# Mutational analysis of a minibinder against a family 2 glycosyl transferase

The target was a family 2 glycosyl transferase from Aurantimonadaceae, possibly a single domain of the protein. Its site was a mostly helical surface with adjoining loops, where small nonpolar side chains lay among histidines and other polar residues. All structures and binding outcomes described here were computed, not measured.

Target sequence: MVSVIIEAGEDPHALAASLSTLVSGAVEGMVREVVVIDRGLDAATRKVADHAGCRIAAGESLAAIIGLSRGNWLLLLEAGARLSIDWTEAVATHIGDVEGRALTPRAARFSRAKRDQPGFFARFTGRRTALVEGLLVPKPQAIGLAKGAGTLEEMAKGLATTRLAATVRPRLPASRG

Starting binder, 63 residues: MTIEELIKKYKKRFDKSGIKSPDSKIVEEFRWEFRKAAKSGISKSDLEALQALFLDYLEKAID

Predicted structure:
Amino acid sequence: MVSVIIEAGEDPHALAASLSTLVSGAVEGMVREVVVIDRGLDAATRKVADHAGCRIAAGESLAAIIGLSRGNWLLLLEAGARLSIDWTEAVATHIGDVEGRALTPRAARFSRAKRDQPGFFARFTGRRTALVEGLLVPKPQAIGLAKGAGTLEEMAKGLATTRLAATVRPRLPASRG
Amino acid sequence: MTIEELIKKYKKRFDKSGIKSPDSKIVEEFRWEFRKAAKSGISKSDLEALQALFLDYLEKAID
Repeated sequence: MVSVIIEAGEDPHALAASLSTLVSGAVEGMVREVVVIDRGLDAATRKVADHAGCRIAAGESLAAIIGLSRGNWLLLLEAGARLSIDWTEAVATHIGDVEGRALTPRAARFSRAKRDQPGFFARFTGRRTALVEGLLVPKPQAIGLAKGAGTLEEMAKGLATTRLAATVRPRLPASRG
Repeated sequence: MTIEELIKKYKKRFDKSGIKSPDSKIVEEFRWEFRKAAKSGISKSDLEALQALFLDYLEKAID
């Protein structure tokens, strides 16, 4: 059972795109909840979160949000991240390998689609965030990571991870819709 | 109901509701019905249609 955590601000189309790719996880019984962390939600972005049935967290520390989460695994995503259709199978396989075979590292990231991989100059400009490929992490580990972090990206920085067989596409420019 | 029948049902429901208010139970019903129907399996093409349907629903809430 997975709790999905997404920080969001003023990009309703980006959030809608992410949430639409998560719907397979809700239908298949993998996703227990989606928590949207309020980082300055505008009215339209709040409507998207509300219409999707997300829990909106405002004024709470990351440690509190993660401690109260209902899943035994967390999936951390940037708003606008879009998961490939096979993502639930990749996540289930990884969880099974960790819990059944003691696979390490337990934390995992998606791969980027070939056409979305950063070019040489993009990496030099720092355009890539530590969360661009997402982060799947057991809840006990996430609790420890949250103790000194103000953002999901800070939780994800420098963490050793296993590569998931499914892909993620980065957010599109704000004029998508 | 089959997945295909549920897609048709919710295409109409999302179109008709003019969903402007966040207090609707329609998404909870949507998840329950599709979860029940998907227990016998759900094809990749049906998953893609489901994602497109849900995206269209959320995009309408923006506008």

Initially, the binder's helix 3 ran across the site from target I85 to target P12 and H13. Helix 2 met target V23, A26, V27 and G29, and binder loop residue P22 met target D50 and H51. Each candidate was built on and compared with the reference, the best design so far. Mutations always refer to the binder.

1. The E48Y/Q51L/I62S variant looked like a far worse binder than the reference in the predictions. In helix 3, E48 had touched target I85, Q51 had lain against target S20, V23 and I85, and I62 had covered target P12, H13 and V48. The variant could not be placed reliably, so its contacts were unknown. Removing the amide beside a target serine and shrinking a nonpolar side chain were both plausible costs.

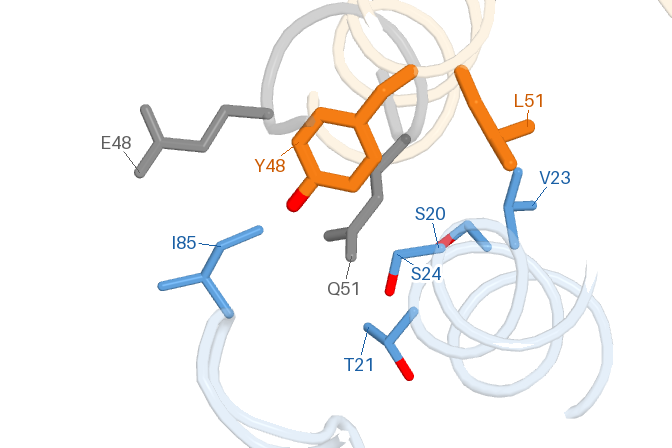
Binder Q51L and E48Y with target S20, T21, V23, S24 and I85, showing old side chains in gray, new ones in orange and target residues in blue. Dashes in these pictures mark polar contacts in a single prediction; a bond that most other predictions lack is treated as absent in the text.

2. Our calculations indicated that R31S/Y57L/A61S strongly disfavored complex formation. R31 in helix 2 had reached target A26, and Y57 in helix 3 had rested on target H51 and hydrogen-bonded to its backbone. Neither shorter replacement held a contact. S61 added a hydrogen bond to target H51, but this apparently did not offset the lost reach.

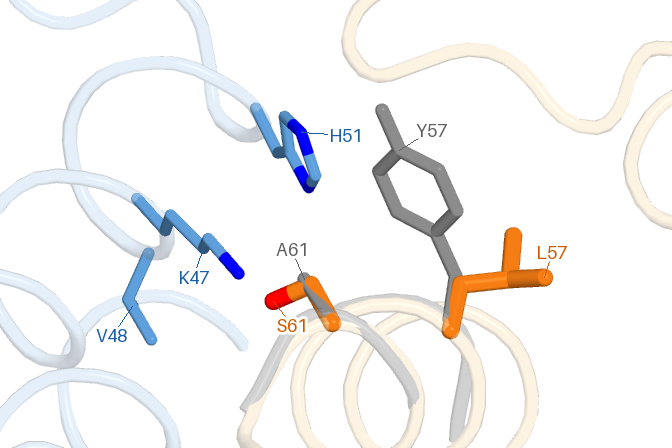
Binder A61S and Y57L with target K47, V48 and H51.

3. F34Y/L47P/F54Y was flagged for a large predicted affinity loss. Position 34 in helix 2 left target V27. In helix 3, P47 kept target I85 but lost target S24, while Y54 added target L19 and S20 to its V23 and A52 contacts. The pose shifted. Proline lacks a backbone NH and may have distorted the helix, and the new hydroxyls may have suited their largely nonpolar surroundings poorly.

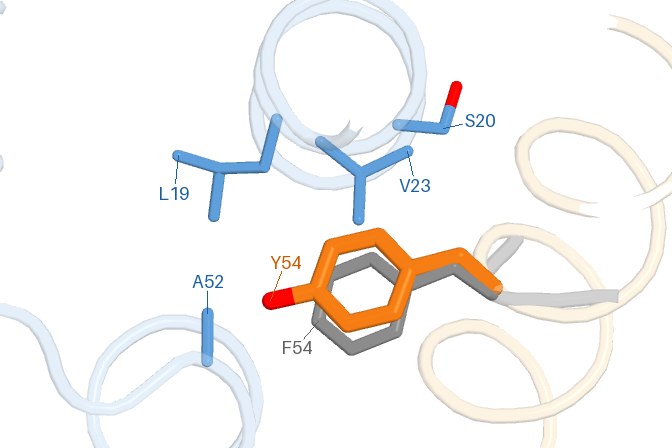
Binder F54Y with target L19, S20, V23 and A52.

4. The I19L/P22A/L50F variant was predicted to bind much less well than the reference. In the loop, I19 had grazed target H51 and P22 had rested on target D50 and H51. L50 in helix 3 had met target V23 and V27. None of the replacements maintained a contact, and helix 2 rearranged its contacts. Alanine may have loosened the loop, or phenylalanine may have been too bulky.

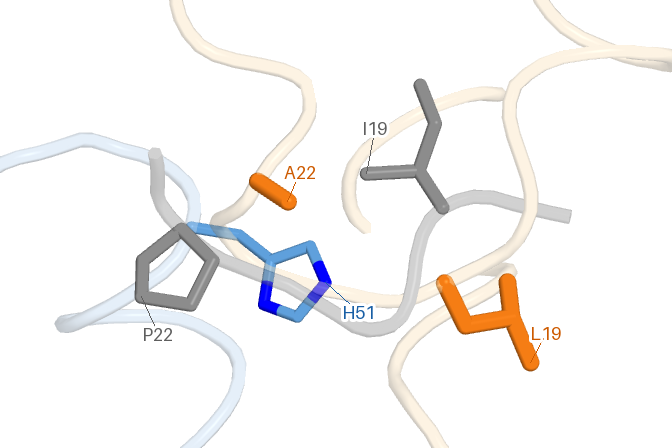
Binder P22A and I19L with target H51, the old binder overlaid on the new pose.

5. Calculations indicated that R31M/L55F/L58P heavily disfavored binding. The binder adopted a different pose. Position 31 moved from target A26 to the patch of target A16, L19, H51 and A52 formerly occupied by L58. F55 left target A16 and S20 for R82, L83, S84 and R169, while P58 met target R82 and L172. A proline within helix 3 may have disrupted the original binding face.

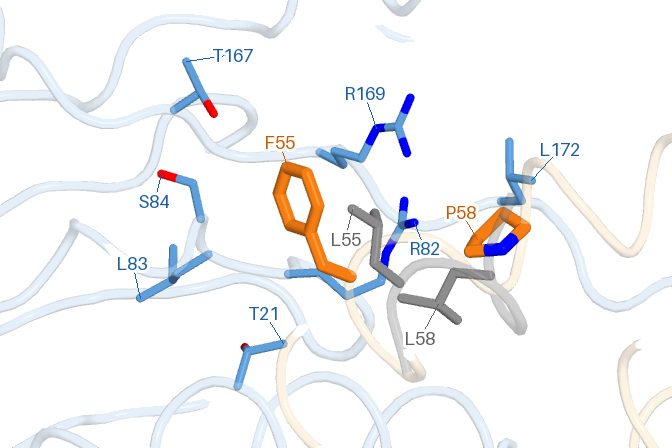
Binder L55F and L58P with target T21, R82, L83, S84, T167, R169 and L172, the old binder overlaid on the new pose.

6. P22G/F34Q/Y57R drew a flag for a steep drop in predicted affinity. G22 no longer engaged target D50 or H51. Q34 still touched target V27, and R57 stayed against target H51 without the former backbone hydrogen bond. Binder F30, R31 and L50 also lost contacts. Replacing rings with flexible or polar residues probably weakened the fit.

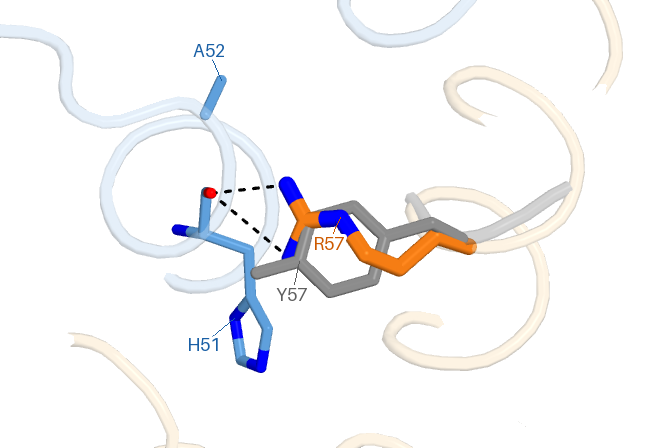
Binder Y57R with target H51 and A52.

7. The P22I/K44F/L58F variant appeared far inferior to the reference as a modelled binder. I22 traded the proline's packing for a backbone hydrogen bond with target H51, and F44, like the lysine, touched target I85. F58 gained target S20 and V23 but lost H51, while helix 2 lost several original contacts. The larger ring may have changed how the binder sat.

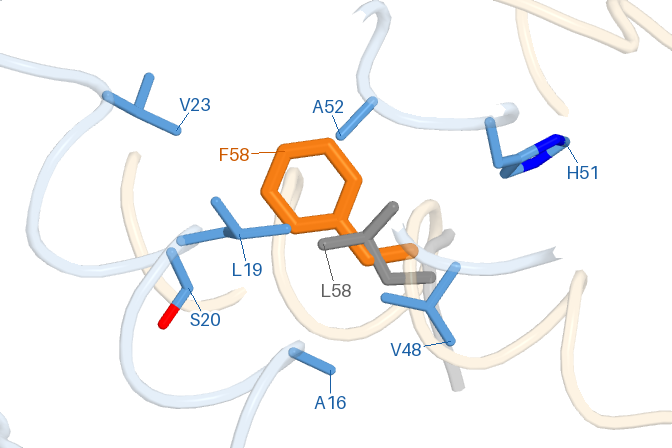
Binder L58F with target A16, L19, S20, V23, V48, H51 and A52.

8. By our calculations, K20R/F30I/L58V strongly disfavored the complex. Loop position 20 remained only marginally in contact with target H51. In helix 2, I30 lost the phenylalanine's contact with target V23, and in helix 3, V58 kept target A16 and A52 but lost L19 and H51. The smaller, beta-branched side chains probably filled the interface less well.

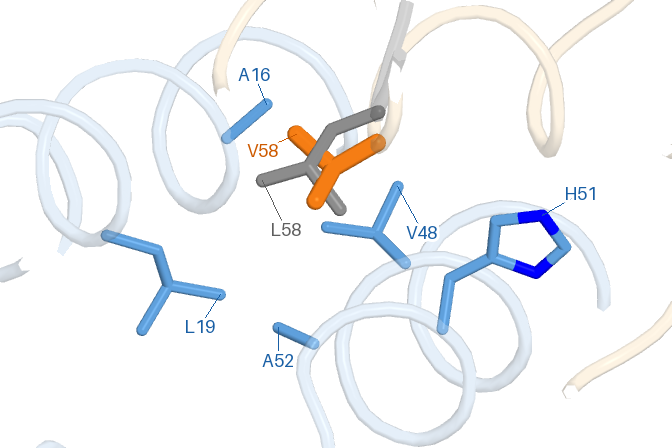
Binder L58V with target A16, L19, V48, H51 and A52.

9. L50Y/F54L/L58Q was flagged for a severe loss of predicted affinity. The original helix 3 residues had together covered target A16, L19, V23, V27, H51 and A52. No dependable binding arrangement emerged for the variant. A polar amide at 58 probably suited this mainly nonpolar patch poorly, and tyrosine may have crowded position 50.

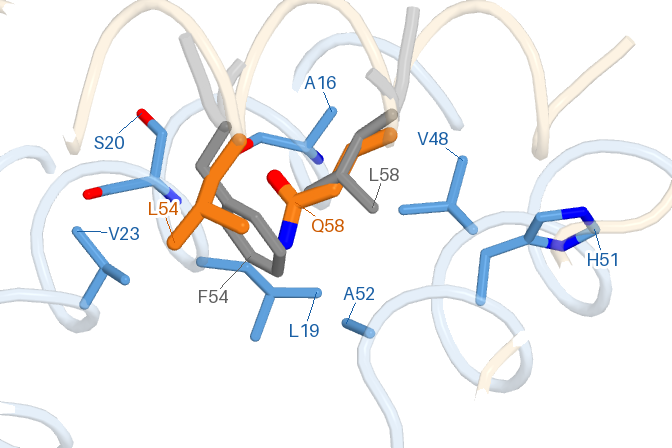
Binder L58Q and F54L with target A16, L19, S20, V23, V48, H51 and A52, the variant overlaid on the earlier pose.

10. The K36E/L50A/A61I variant looked like a better binder in the predictions and became the reference. Position 36 in helix 2 had no persistent target contact before or after. A50 gave up target V27 and only brushed V23. I61 retained target H51 and added packing and a backbone hydrogen bond with target K47. Binder Q51 now hydrogen-bonded to target S24 and binder L47 reached target V27, although Y57 lost its hydrogen bond. Less bulk at 50 and more at 61 may have seated helix 3 better, but neither change was tested alone.

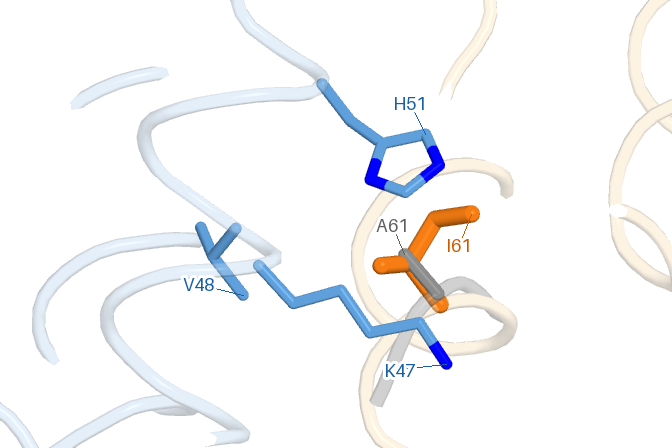
Binder A61I with target K47, V48 and H51.

11. Our calculations indicated that S24G/V27A/Q51N favored complex formation, and all three mutations were carried into the new reference. Loop position 24, previously unengaged, formed a backbone-to-backbone hydrogen bond with target D50. Position 27 in helix 2 went from skimming target H51 and A52 to resting on A52. N51 kept target S20 and the hydrogen bond to the target S24 backbone, but lost target T21, V23 and the S24 side-chain bond. Smaller residues may have allowed a closer approach.

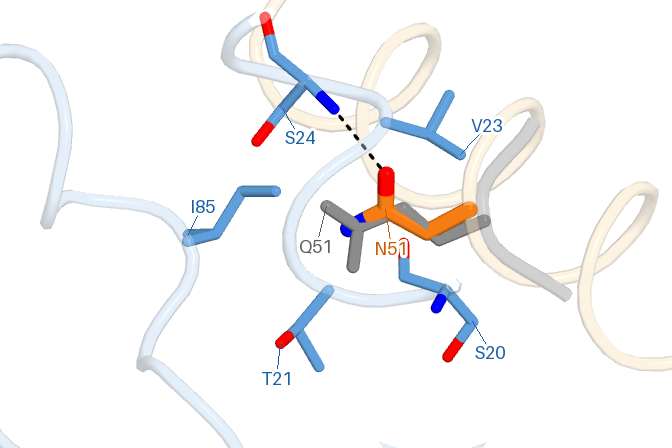
Binder Q51N with target S20, T21, V23, S24 and I85.

12. S21G/R35L/I62N carried a flag for a large fall in computed affinity. Loop residue S21 had made a backbone hydrogen bond to target H51, R35 had spanned target V27, E28 and G29, and I62 had covered target P12, H13 and V48. The variant's placement was too uncertain to interpret. A looser loop, a shorter reach from helix 2 or less nonpolar cover could each have contributed.

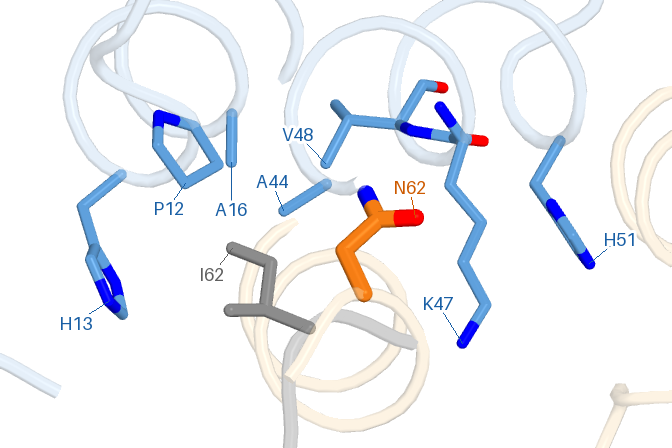
Binder I62N with target P12, H13, A16, A44, K47, V48 and H51, the variant overlaid on the earlier pose.

13. The R31M/F34Y/E48D variant was expected to bind far more weakly than the reference. M31 exchanged target A26 and a hydrogen bond to the target A52 backbone for target V23 and V27. Y34 added target V23 to V27, and D48 still touched target I85. Binder P22, G24 and A27 lost contacts, although Y57 gained a hydrogen bond to target H51. The arginine may have helped position this edge of the interface, which methionine could not do.

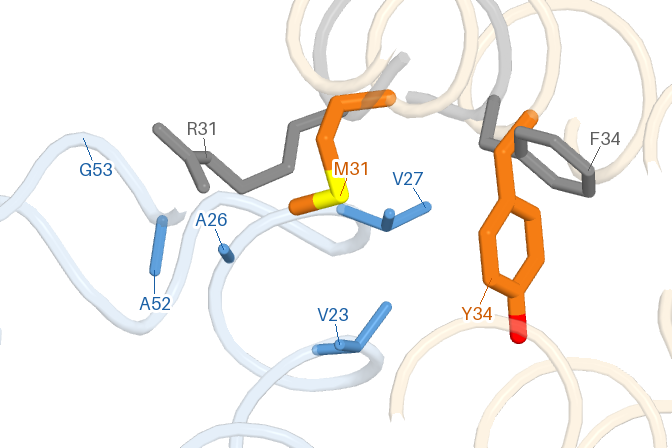
Binder R31M and F34Y with target V23, A26, V27, A52 and G53.

14. Calculations indicated that F54L/L55G/I62M was roughly neutral toward complex formation, and the reference stayed. L54 kept target V23 but lost A52, while G55 lost target A16 and only grazed S20. M62 preserved the contacts with target P12, H13 and V48. New contacts from binder N51 and L58 may have compensated. This tolerance suggested that F54L was not the main liability in candidate 9, although the background differed.

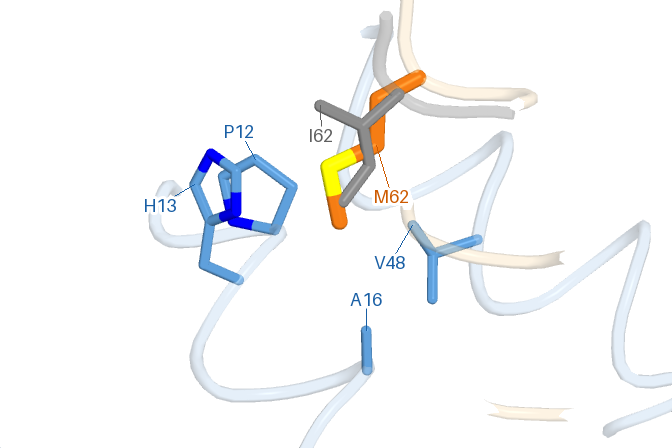
Binder I62M with target P12, H13, A16 and V48.

15. A27L/A50H/E59K was flagged for a predicted affinity loss and was not retained. Position 27 moved from target A52 to H51, and H50 engaged target V23 and V27. K59 lost the glutamate's packing and hydrogen bond with target H13. The bond from binder G24 to target D50 also disappeared. Restoring bulk at 27 and 50 may have undone the close fit.

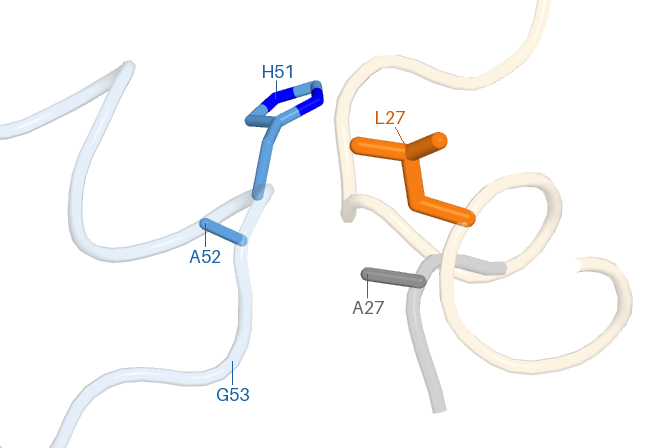
Binder A27L with target H51, A52 and G53.

16. The L47E/E48M/I62T variant looked neither better nor worse as a predicted binder, leaving the reference unchanged. E47 kept target S24 and E28 but lost V27 and I85, and it placed a like charge near target E28. M48 still touched target I85, while T62 kept target P12 and H13 but lost V48. A new salt bridge from binder K44 to target E28, and a contact from binder I42 to target V27, may have balanced these costs.

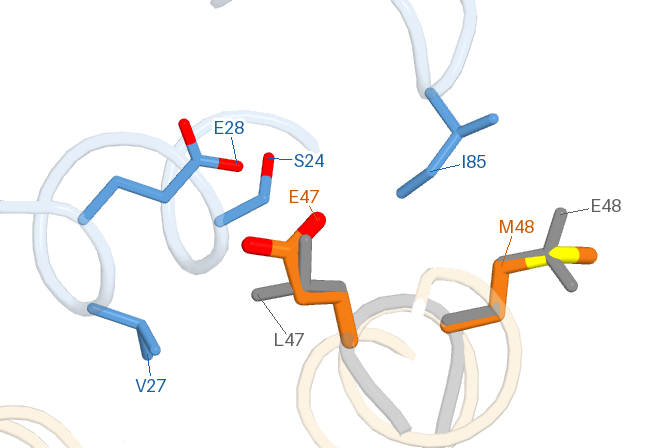
Binder L47E and E48M with target S24, V27, E28 and I85.

The best design overall was candidate 11, carrying S24G/V27A/K36E/L50A/Q51N/A61I. It was predicted to bind better than the starting design, and its interface was modelled with confidence.

Final binder: MTIEELIKKYKKRFDKSGIKSPDGKIAEEFRWEFREAAKSGISKSDLEAANALFLDYLEKIID

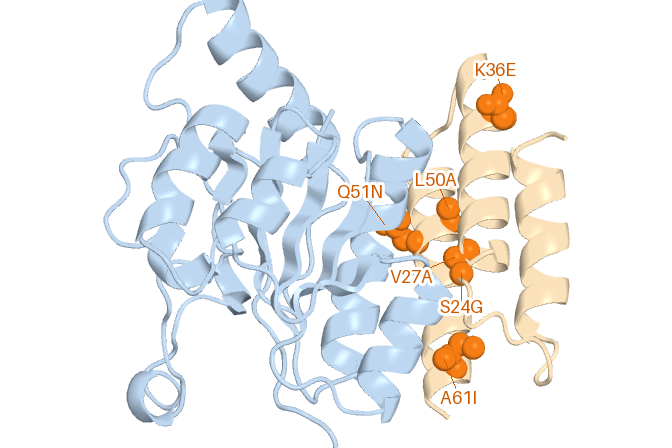
The final complex, with the target in pale blue, the binder in pale orange and side chains that differ from the start as orange spheres.

Because mutations were made in groups, preferences at single positions remained inferences. The predictions favored a closely fitted, mainly nonpolar face on the binder's helix 3, with L58 over target A16, L19, V48 and A52, I61 against target K47 and H51, and phenylalanine or leucine at 54 over target V23. Position 62, beside target P12 and H13, tolerated isoleucine, methionine or threonine, whereas serine and asparagine appeared only in much poorer candidates.

In helix 2 and the preceding loop, the predictions favored F30 and F34 against target V23 and V27, long arginines at 31 and 35, and P22 beside target H51, which binder Y57 also contacted. Small residues were favored at binder positions 24, 27 and 50. The preferred polar contacts ran largely to the target backbone, from binder G24 to D50, R31 to A52 and N51 to S24, with binder E59 bonding to target H13. Binder positions 47, 48 and 55 accepted some change. The predictions argued against proline in helix 3, bulk at 27 or 50, and replacing P22, R31, F34, Y57 or L58, even when a variant gained contacts elsewhere.